# Side-chain choices in a nanobody against uridine/cytidine kinase

The target is uridine/cytidine kinase from Cytophagales.

Target sequence: MLTLRYNYFEIIIPQSLYFNILSELCRNSKTKFYQVKPNQKPFIIGITGGSASGKTMFLNQLLKSFLQDEICLISQDNYYRNRKDQEVDAHGYINFDDPKSLDLHQYALDVQTIHAGKSFQKLEYTFNNPNIVPTMMTFEPKPIIVVEGLFVLYYKEIADSLDLKIFIDAKCKLRLDRRIKRDGQERGYGEVEEVIYRWNNHVEPAFQKYVKPYRKHSDIVIPNNVHFEKGLEVLVGYLRSKI

Starting nanobody (VHH), numbered sequentially along the chain: EVQLVESGGGLVQPGGSLRLSCAASGFTLTTDDNIHWVRRAPGKGEELVARLVLFLGITYYADSVKGRFTISADISKNTAYLQMNSLRVEDTAVYYCAREEVDIRRKSGGRSRYHWGQGTLVTVSS

Structure prediction before any mutation:
């Protein structure tokens, strides 16, 4: 229940409702169409790395280091094909680490669109979750464009569009330990065995075939065996020069 | 119960100073957090006043407050601050602090989610 004190120059709102009210106000703000300034070209960076290399946390801090109108993320995660169109392996699992699980051609087209200074819209991918109503997402060109995913250095139509190619690196054993810890804390004993099955049969084979060979094609390798703070600091400083 | 509570607002004359505090409770501020100060003046929309990227120590300020306002945080006290100097009548507003969370799962687009405080009123008047 929302409680307001109008006549005392105070607004007291229960904390659970703050998120809803202020979030709605932010979403209802008029959005200007943004174009790259006439004398600026979008600077496109590609970020890849193996599963559990810390790529997601790196990306999170990278996005947090810029204002929302300075940076745009186009993530591979939105390009999975519908679950009904996915192939199933011999043990009944979908291999989401296989390039065929994604529409990489559409991903490349969307990257080219935003690189050309044009906006696009894409329906949110919800993994066919019936409890989620997909939201139409709008992607607007910004001075910095981040293209992130397992296959962004592998898939030539994407890789050839990148101005800077970044590889987030962590040791194989460390990556597996991180994956088990994350997923094991959220699942029971039998689900840990599923995590190990997917690692051995999907994740690591895909890394060896589609990710690791393209490390040598990257411009920058950022280690994350301990932390990535210094590598991120250097990248943010460089990217600031492109705004 | 997760809360951000602003304090330090009040009535001040033009040219004066105030320091706003934003105390976190129910969770611990870490270097992974971004802190915002946002203000809403009567009859106006929201304005981002200052932003602190704790992970790298980077600050951002609205042009209207550059050189006059300073954002900071003391993680050991679980509190963020906005030092406001050389206050002007147009700085009159309710000031909110917010903790920024980037929603990576919906993240093409890089959308942020915010955890907001209750606000504190600053009035700059003769």
């Amino acid at each position: 229940m929302l409680t307001l004190r109008y006549n005392y120059f105070e607004i007291i709102i229960p904390q659970s409702l703050y998120f809803n009210i202020l979030s709605e106000l932010c979403r209802n703000s008029k959005t200007k169409f943004y174009q790259v300034k006439p004398n600026q070209k979008p600077f496109i960076i590609g970020i890849t790395g193996g599963s559990a290399s810390g790529k997601t946390m790196f990306l999170n801090q990278l996005l947090k280091s810029f204002l929302q109108d300075e940076i745009c993320l186009i993530s591979q995660d939105n390009y999975y094909r519908n679950r009904k169109d996915q192939e199933v392996d011999a043990h009944g699992y979908i291999n989401f680490d296989d390039p065929k699980s994604l529409d990489l051609h559409q991903y490349a087209l969307d990257v080219q669109t935003i690189h050309a200074g044009k906006s696009f819209q894409k329906l949110e991918y919800t993994f066919n979750n019936p409890n989620i109503v997909p939201t139409m997402m709008t992607f607007e060109p910004k001075p910095i464009i981040v293209v992130e995913g397992l296959f962004v250095l592998y898939y030539k139509e994407i890789a050839d569009s990148l101005d800077l190619k970044i590889f987030i690196d962590a040791k194989c054993k460390l990556r597996l330990d991180r994956r088990i810890k994350r997923d094991g804390q959220e699942r029971g004993y039998g689900e840990v065995e599923e995590v190990i099955y997917r690692w051995n049969n999907h994740v690591e084979p895909a890394f060896q075939k589609y990710v690791k060979p393209y490390r040598k094609h990257s411009d920058i390798v950022i280690p994350n065996n301990v932390h990535f703070e210094k590598g991120l600091e250097v990248l943010v400083g460089y990217l600031r020069s492109k705004i | 119960e997760v809360q951000l509570v602003e304090s330090g607002g009040g009535l001040v004359q033009p040219g004066g100073s105030l320091r706003l505090s934003c105390a976190a409770s129910g969770f611990t501020l870490t270097t992974d957090d971004n802190i915002h100060w946002v203000r809403r003046a009567p009859g106006k929309g929201e304005e981002l006043v200052a932003r602190l990227v704790l992970f790298l120590g980077i600050t951002y300020y609205a042009d209207s407050v550059k050189g006059r306002f300073t954002i900071s945080a003391d993680i050991s006290k679980n509190t963020a601050y906005l030092q406001m100097n050389s206050l002007r009548v147009e700085d009159t507003a309710v000031y909110y602090c917010a903790r920024e969370e980037v929603d990576i799962r919906r993240k093409s687009g890089g959308r942020s989610r915010y955890h907001w405080g209750q606000g504190t009123l600053v009035t700059v008047s003769s």

Every structure and every effect on binding described here is a computed prediction about the interface, and none has been measured.

## CDR3 and the CDR2 contact with the target backbone

The first design carries Y114W/H115S, which is predicted to impair binding relative to the starting nanobody. These positions at the end of CDR3 make no lasting contact with the target before or after the edits. The binder shifts, however, and its Gly109 loses a backbone-to-backbone hydrogen bond with target Leu73. The effect may be indirect, through the shape of the loop. The starting sequence remains the working design.

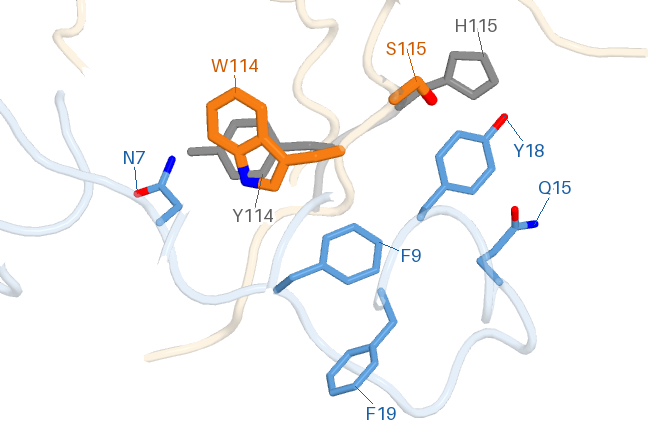
Y114W/H115S near target Phe9, Gln15 and Tyr18, with old side chains in gray, new ones in orange and target residues in blue. Only one of the repeated predictions is pictured each time, with dashes for its possible hydrogen bonds; the text counts only contacts that most of the models share.

The binder bearing R51S is predicted to stick to the target less well than the working design. In CDR2, Arg51 hydrogen-bonds to the backbone of target Lys64 and Phe66, where a helix gives way to a loop, and rests against Leu67. Serine is probably too short to span that gap. It only grazes Leu67, and the binder adopts a different pose, so Arg51 stays.

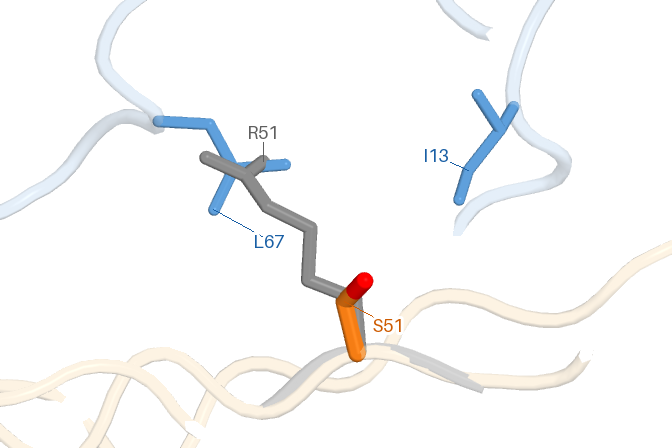
R51S near target Ile13 and Leu67, with the old binder laid onto the new pose.

After K107I, the binder is expected to bind about as before. Lys107 in CDR3 lies against Leu73 on a target strand, whereas isoleucine finds no steady partner. Binder Ser108 also loses its hydrogen bond to the backbone of target Ser75. These contacts seem dispensable, but the edit brings no gain and is not kept.

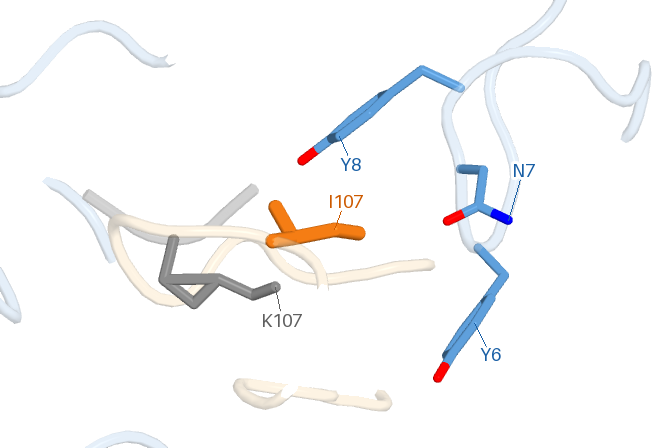
K107I near target Tyr6, Asn7 and Tyr8, with the old binder laid onto the new pose.

Modeled together, V53E/G109F appears to impair binding severely. Val53 in CDR2 sits against target Lys64 and Ser65, while Gly109 in CDR3 pairs with the backbone of target Leu73. The variant cannot be placed reliably. A charge in a close-fitting site or a large ring in place of flexible glycine could each be responsible, and both edits are dropped.

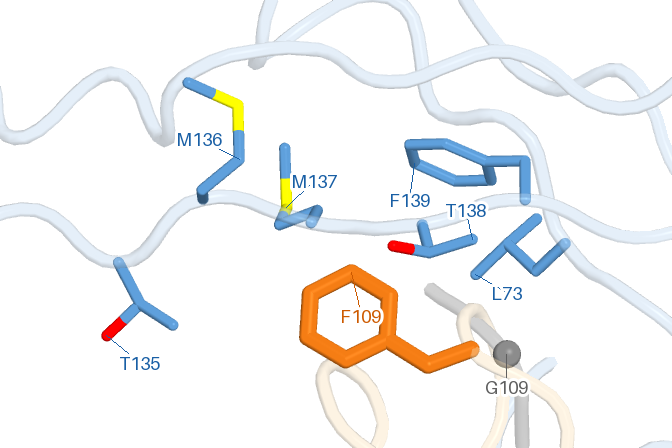
G109F beside target Leu73, Met137 and Phe139.

The binder bearing L56Y is expected to hold the target far worse than the working design. Leu56 in CDR2 nestles against Leu232, Glu233 and Val236 on a target helix. With tyrosine, no dependable binding arrangement emerges. The patch plausibly suits a compact aliphatic side chain better than a long ring with a polar tip, and leucine is retained.

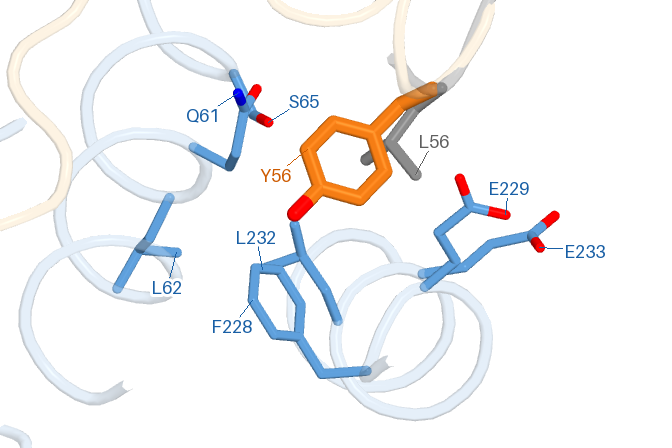
L56Y laid onto the earlier design's pose, near target Ser65, Leu232 and Glu233.

After R51E/V102K, the binder is predicted to bind much more loosely, and its position on the target becomes uncertain. Glutamate cannot donate the hydrogen bonds that Arg51 gives to the target backbone. In CDR3, lysine brings a positive charge to where Val102 meets target Leu63 and Lys64. Either change could explain the loss, and neither is carried forward.

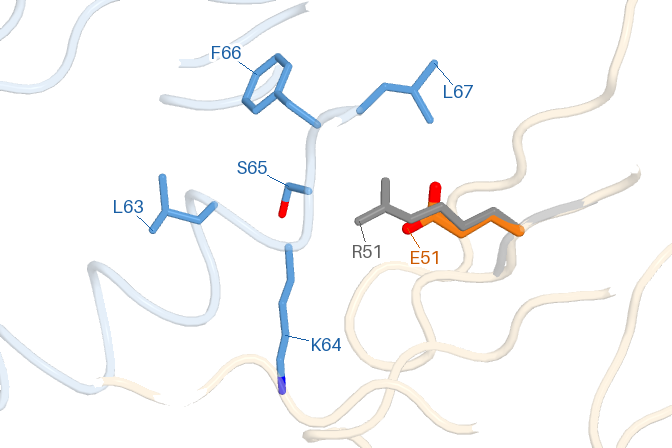
R51E laid onto the earlier design's pose, beside target Lys64, Phe66 and Leu67.

## Along the CDR3 loop

The edit modeled next is I104V, which appears to leave binding essentially unaffected. Binder Ile104 lies against Thr56, Leu59 and Asn60 on a target helix. Valine, one carbon smaller, keeps Thr56 and Asn60 but no longer reaches Leu59. A shorter hydrophobic group seems adequate here, though the working design keeps isoleucine.

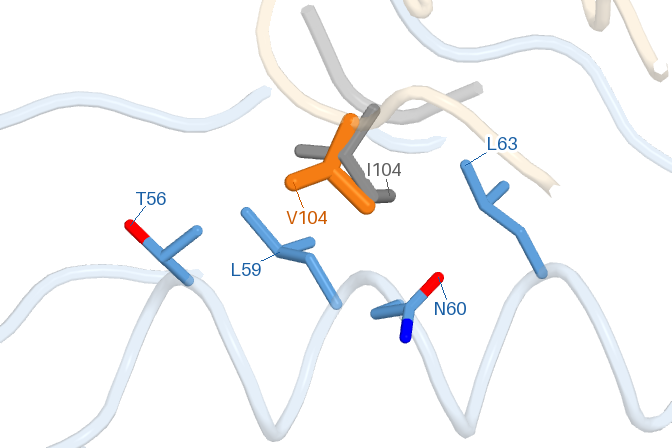
I104V against target Thr56, Leu59 and Asn60.

The binder bearing I104T is predicted to stick worse than the working design. Its pose is too uncertain to show what becomes of the contacts with target Thr56, Leu59 and Asn60. Threonine is about the size of the tolerated valine but has a hydroxyl in place of a methyl group, so polarity is the likelier problem. The edit is set aside.

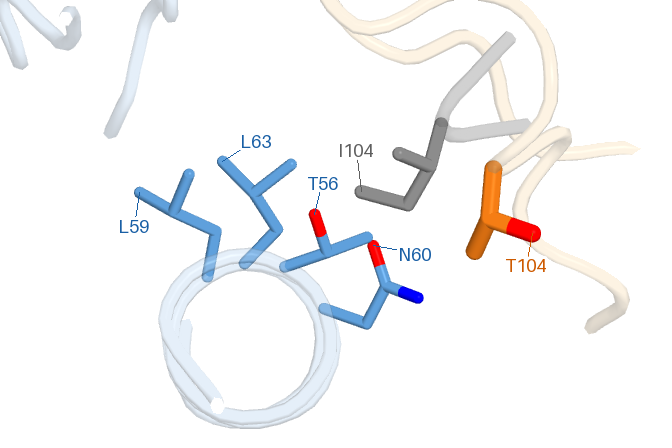
I104T near target Thr56, Leu59 and Leu63.

After R111Y/R113F, the binder is predicted to bind tighter. Neither CDR3 arginine has a stable partner on the target. In the shifted pose, Tyr111 only brushes target Gln68 and Phe113 makes no steady contact, so direct contacts do not explain the gain. Removing two positive charges may change how the loop settles. Both edits enter the working design.

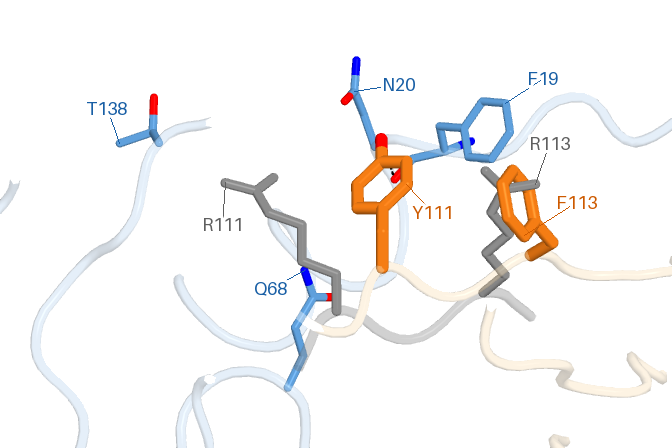
R111Y/R113F with target Phe19, Asn20, Gln68 and Thr138.

With R105Q modeled on this new background, binding appears unchanged. Arg105 in CDR3 only skims target Thr56, and glutamine lightly touches Thr56 and Asp77. Neighboring binder Arg106 gains a contact with target Ile132, without evident benefit. The charge at position 105 seems to matter little, and the edit is not adopted.

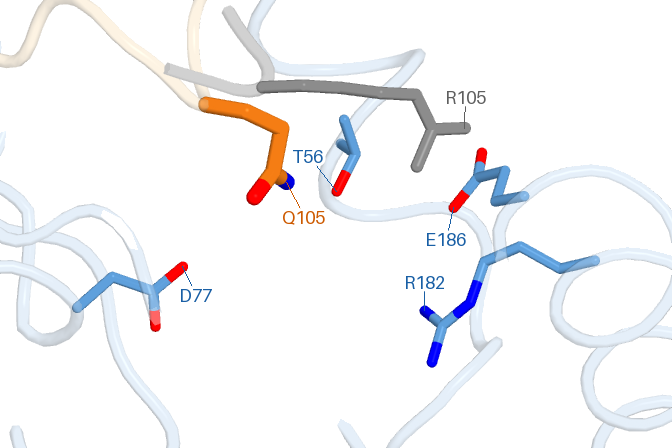
R105Q near target Thr56, Asp77, Arg182 and Glu186.

## CDR1 and CDR2 around target Lys64

The binder bearing R51Y is expected to hold the target less well than the working design. Tyrosine preserves the contact with target Leu67 but loses arginine's hydrogen bonds to the backbone of Lys64 and Phe66. Taken with the serine variant, this suggests that bulk alone is insufficient and that the site favors arginine's long reach and hydrogen-bond donors. Arg51 stays.

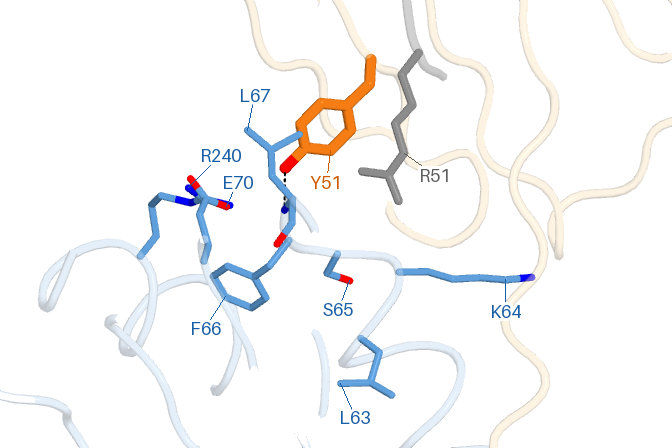
R51Y beside target Lys64, Phe66 and Leu67.

After D32Y, the binder is expected to bind more tightly. In the working design, Asp32 of CDR1 offers only a backbone hydrogen bond to target Lys64. Tyrosine keeps that bond, adds a backbone hydrogen bond to Gln61 and lies against Met57 and Gln61. Its ring probably covers helix surface that the short, charged aspartate leaves unused. As the pose adjusts, binder Ser112 also gains a hydrogen bond to target Gln68. D32Y is carried forward.

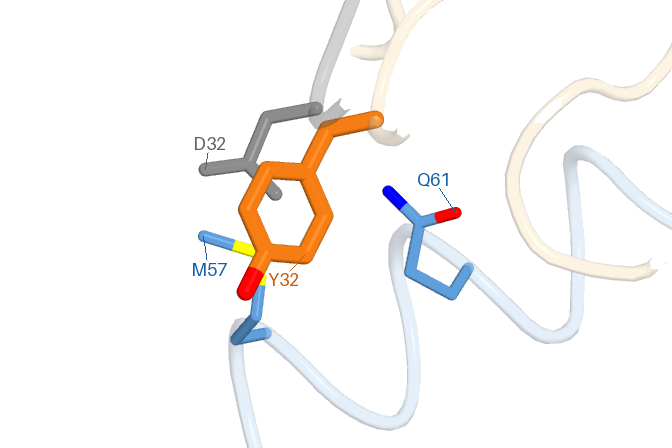
D32Y against target Met57 and Gln61.

## The hydrophobic contacts of CDR3 and CDR2

This design carries I104W/F113I, and predicted binding stays about the same. Binder Ile104 now touches target Thr56, Leu59 and Leu73, and tryptophan extends that reach to Leu63, Ser75 and Glu148. At position 113, light contact with target Phe9 and Glu10 shrinks to Glu10 alone. Binder Val102 loses its backbone hydrogen bond to target Asn60, so gains and losses may cancel. The pair is not kept.

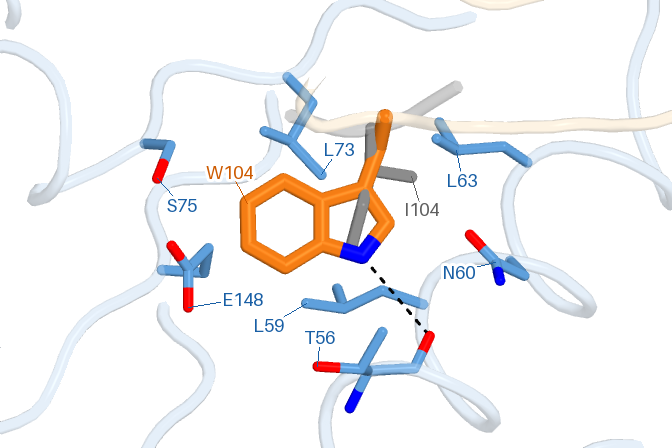
I104W among target Thr56, Leu59, Leu63, Leu73 and Glu148.

The binder bearing F55R/Y111S is predicted to stick far worse than the working design. Phe55 in CDR2 bridges target Gln61, Phe228, Glu229 and Leu232, of which arginine retains only Leu232. Serine gives up the contact that Tyr111 now makes with target Asn7. Elsewhere, binder Arg106 loses its salt bridge to target Glu124, and binder Gly109 its backbone bond to target Leu73. Replacing a well-seated ring with a charge is a plausible cause, but the edits are not tested separately. Both are discarded.

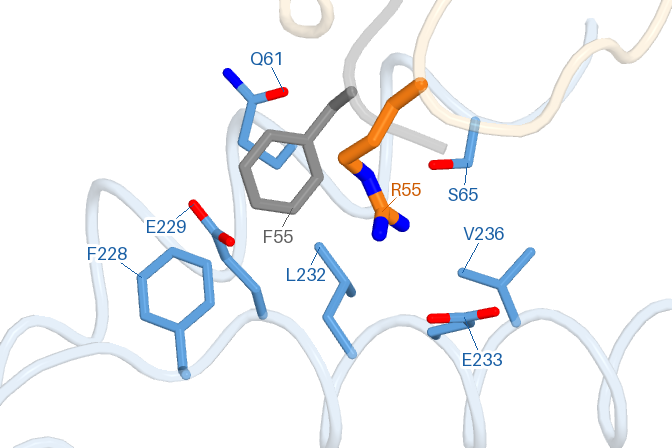
F55R near target Gln61, Phe228, Glu229 and Leu232.

After L56F/G110A, the binder is expected to bind far more loosely. Phenylalanine keeps leucine's contacts with target Leu232, Glu233 and Val236 and adds Ser65, but binder Phe55 loses touch with target Phe228. In CDR3, Gly110's backbone hydrogen bond to target Gln68 gives way to faint alanine contacts with Gln68 and Ile71. Binder Val102 also loses its bond to target Asn60. Crowding at position 56 would fit the L56Y result, although losing glycine may contribute. Neither edit is retained.

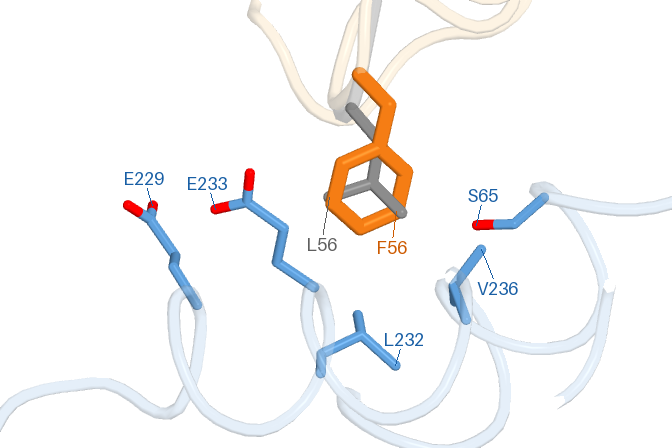
L56F against target Ser65, Leu232, Glu233 and Val236.

## The middle and end of CDR3

Modeled as a pair, I104W/H115R appears to impair binding. Tryptophan again reaches more of the target than isoleucine does, this time adding hydrogen bonds to Asn60 and the Thr56 backbone. Arginine loses His115's slight contact with target Ile11. The hydrogen bonds from binder Val102 to target Asn60 and from binder Ser112 to target Gln68 also disappear. The earlier neutral tryptophan design casts suspicion on H115R, but it also carried F113I, so the cause is not isolated. The working design is unchanged.

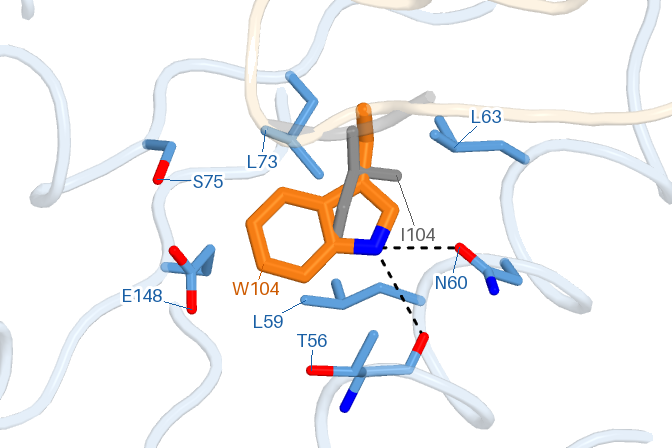
I104W with target Thr56, Asn60, Leu73 and Ser75.

The binder bearing S112R is predicted to stick to the target better than the working design. Ser112 hydrogen-bonds to target Gln68. Arginine instead lies along Gln68 and reaches the backbone of Leu63 and Phe66, hydrogen-bonding to both, while binder Arg106 gains contact with target Ile132. Carbonyl groups at the end of a helix often lack partners, which probably explains why a long donor side chain suits this spot. The edit is kept.

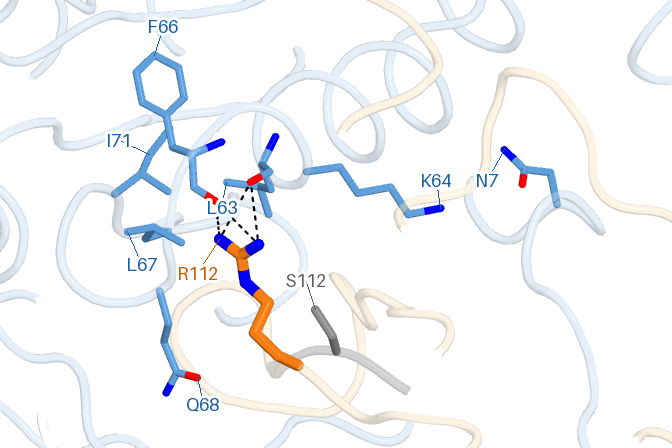
S112R beside target Leu63, Phe66 and Gln68.

## The interface as a whole

The best design overall carries D32Y/R111Y/S112R/R113F and is predicted to bind far better than the starting nanobody.

Its sequence: EVQLVESGGGLVQPGGSLRLSCAASGFTLTTYDNIHWVRRAPGKGEELVARLVLFLGITYYADSVKGRFTISADISKNTAYLQMNSLRVEDTAVYYCAREEVDIRRKSGGYRFYHWGQGTLVTVSS

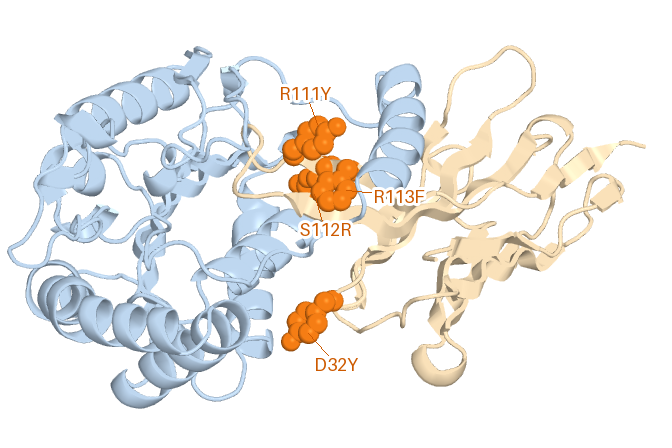
The whole final complex, with the target in pale blue, the binder in pale orange and side chains that differ from the start as orange spheres.

The predictions favor a binder that surrounds the target helix running through Thr56 to Ser65 and supplies hydrogen bonds to the backbone at its end. Arginine suits binder positions 51 and 112, alongside Asn34 and Tyr60, which also bond to that stretch. Positive charge seems useful where it has a partner, as binder Arg106 does in target Glu124. By contrast, replacing the unpartnered arginines at 111 and 113 with aromatic residues is favored as a pair.

The nonpolar contacts appear to need particular shapes. The predictions favor tyrosine at binder position 32 against target Gln61, phenylalanine at 55 against target Phe228 and Leu232, and leucine at 56 against target Leu232 and Val236. Small valines at 53 and 102 flank target Lys64. Position 104 prefers a hydrophobic side chain, with valine doing about as well as isoleucine and tryptophan bringing no gain in either pairing.

The changes to avoid are replacing binder Arg51, placing an aromatic ring at 56 and putting polar threonine at 104. Charges at 53, 55 or 102, and substitutions of Gly109, Gly110 or His115, also accompany weaker predicted binding, though only in paired edits. Extra contacts at one position are best weighed against what the rest of the interface gives up.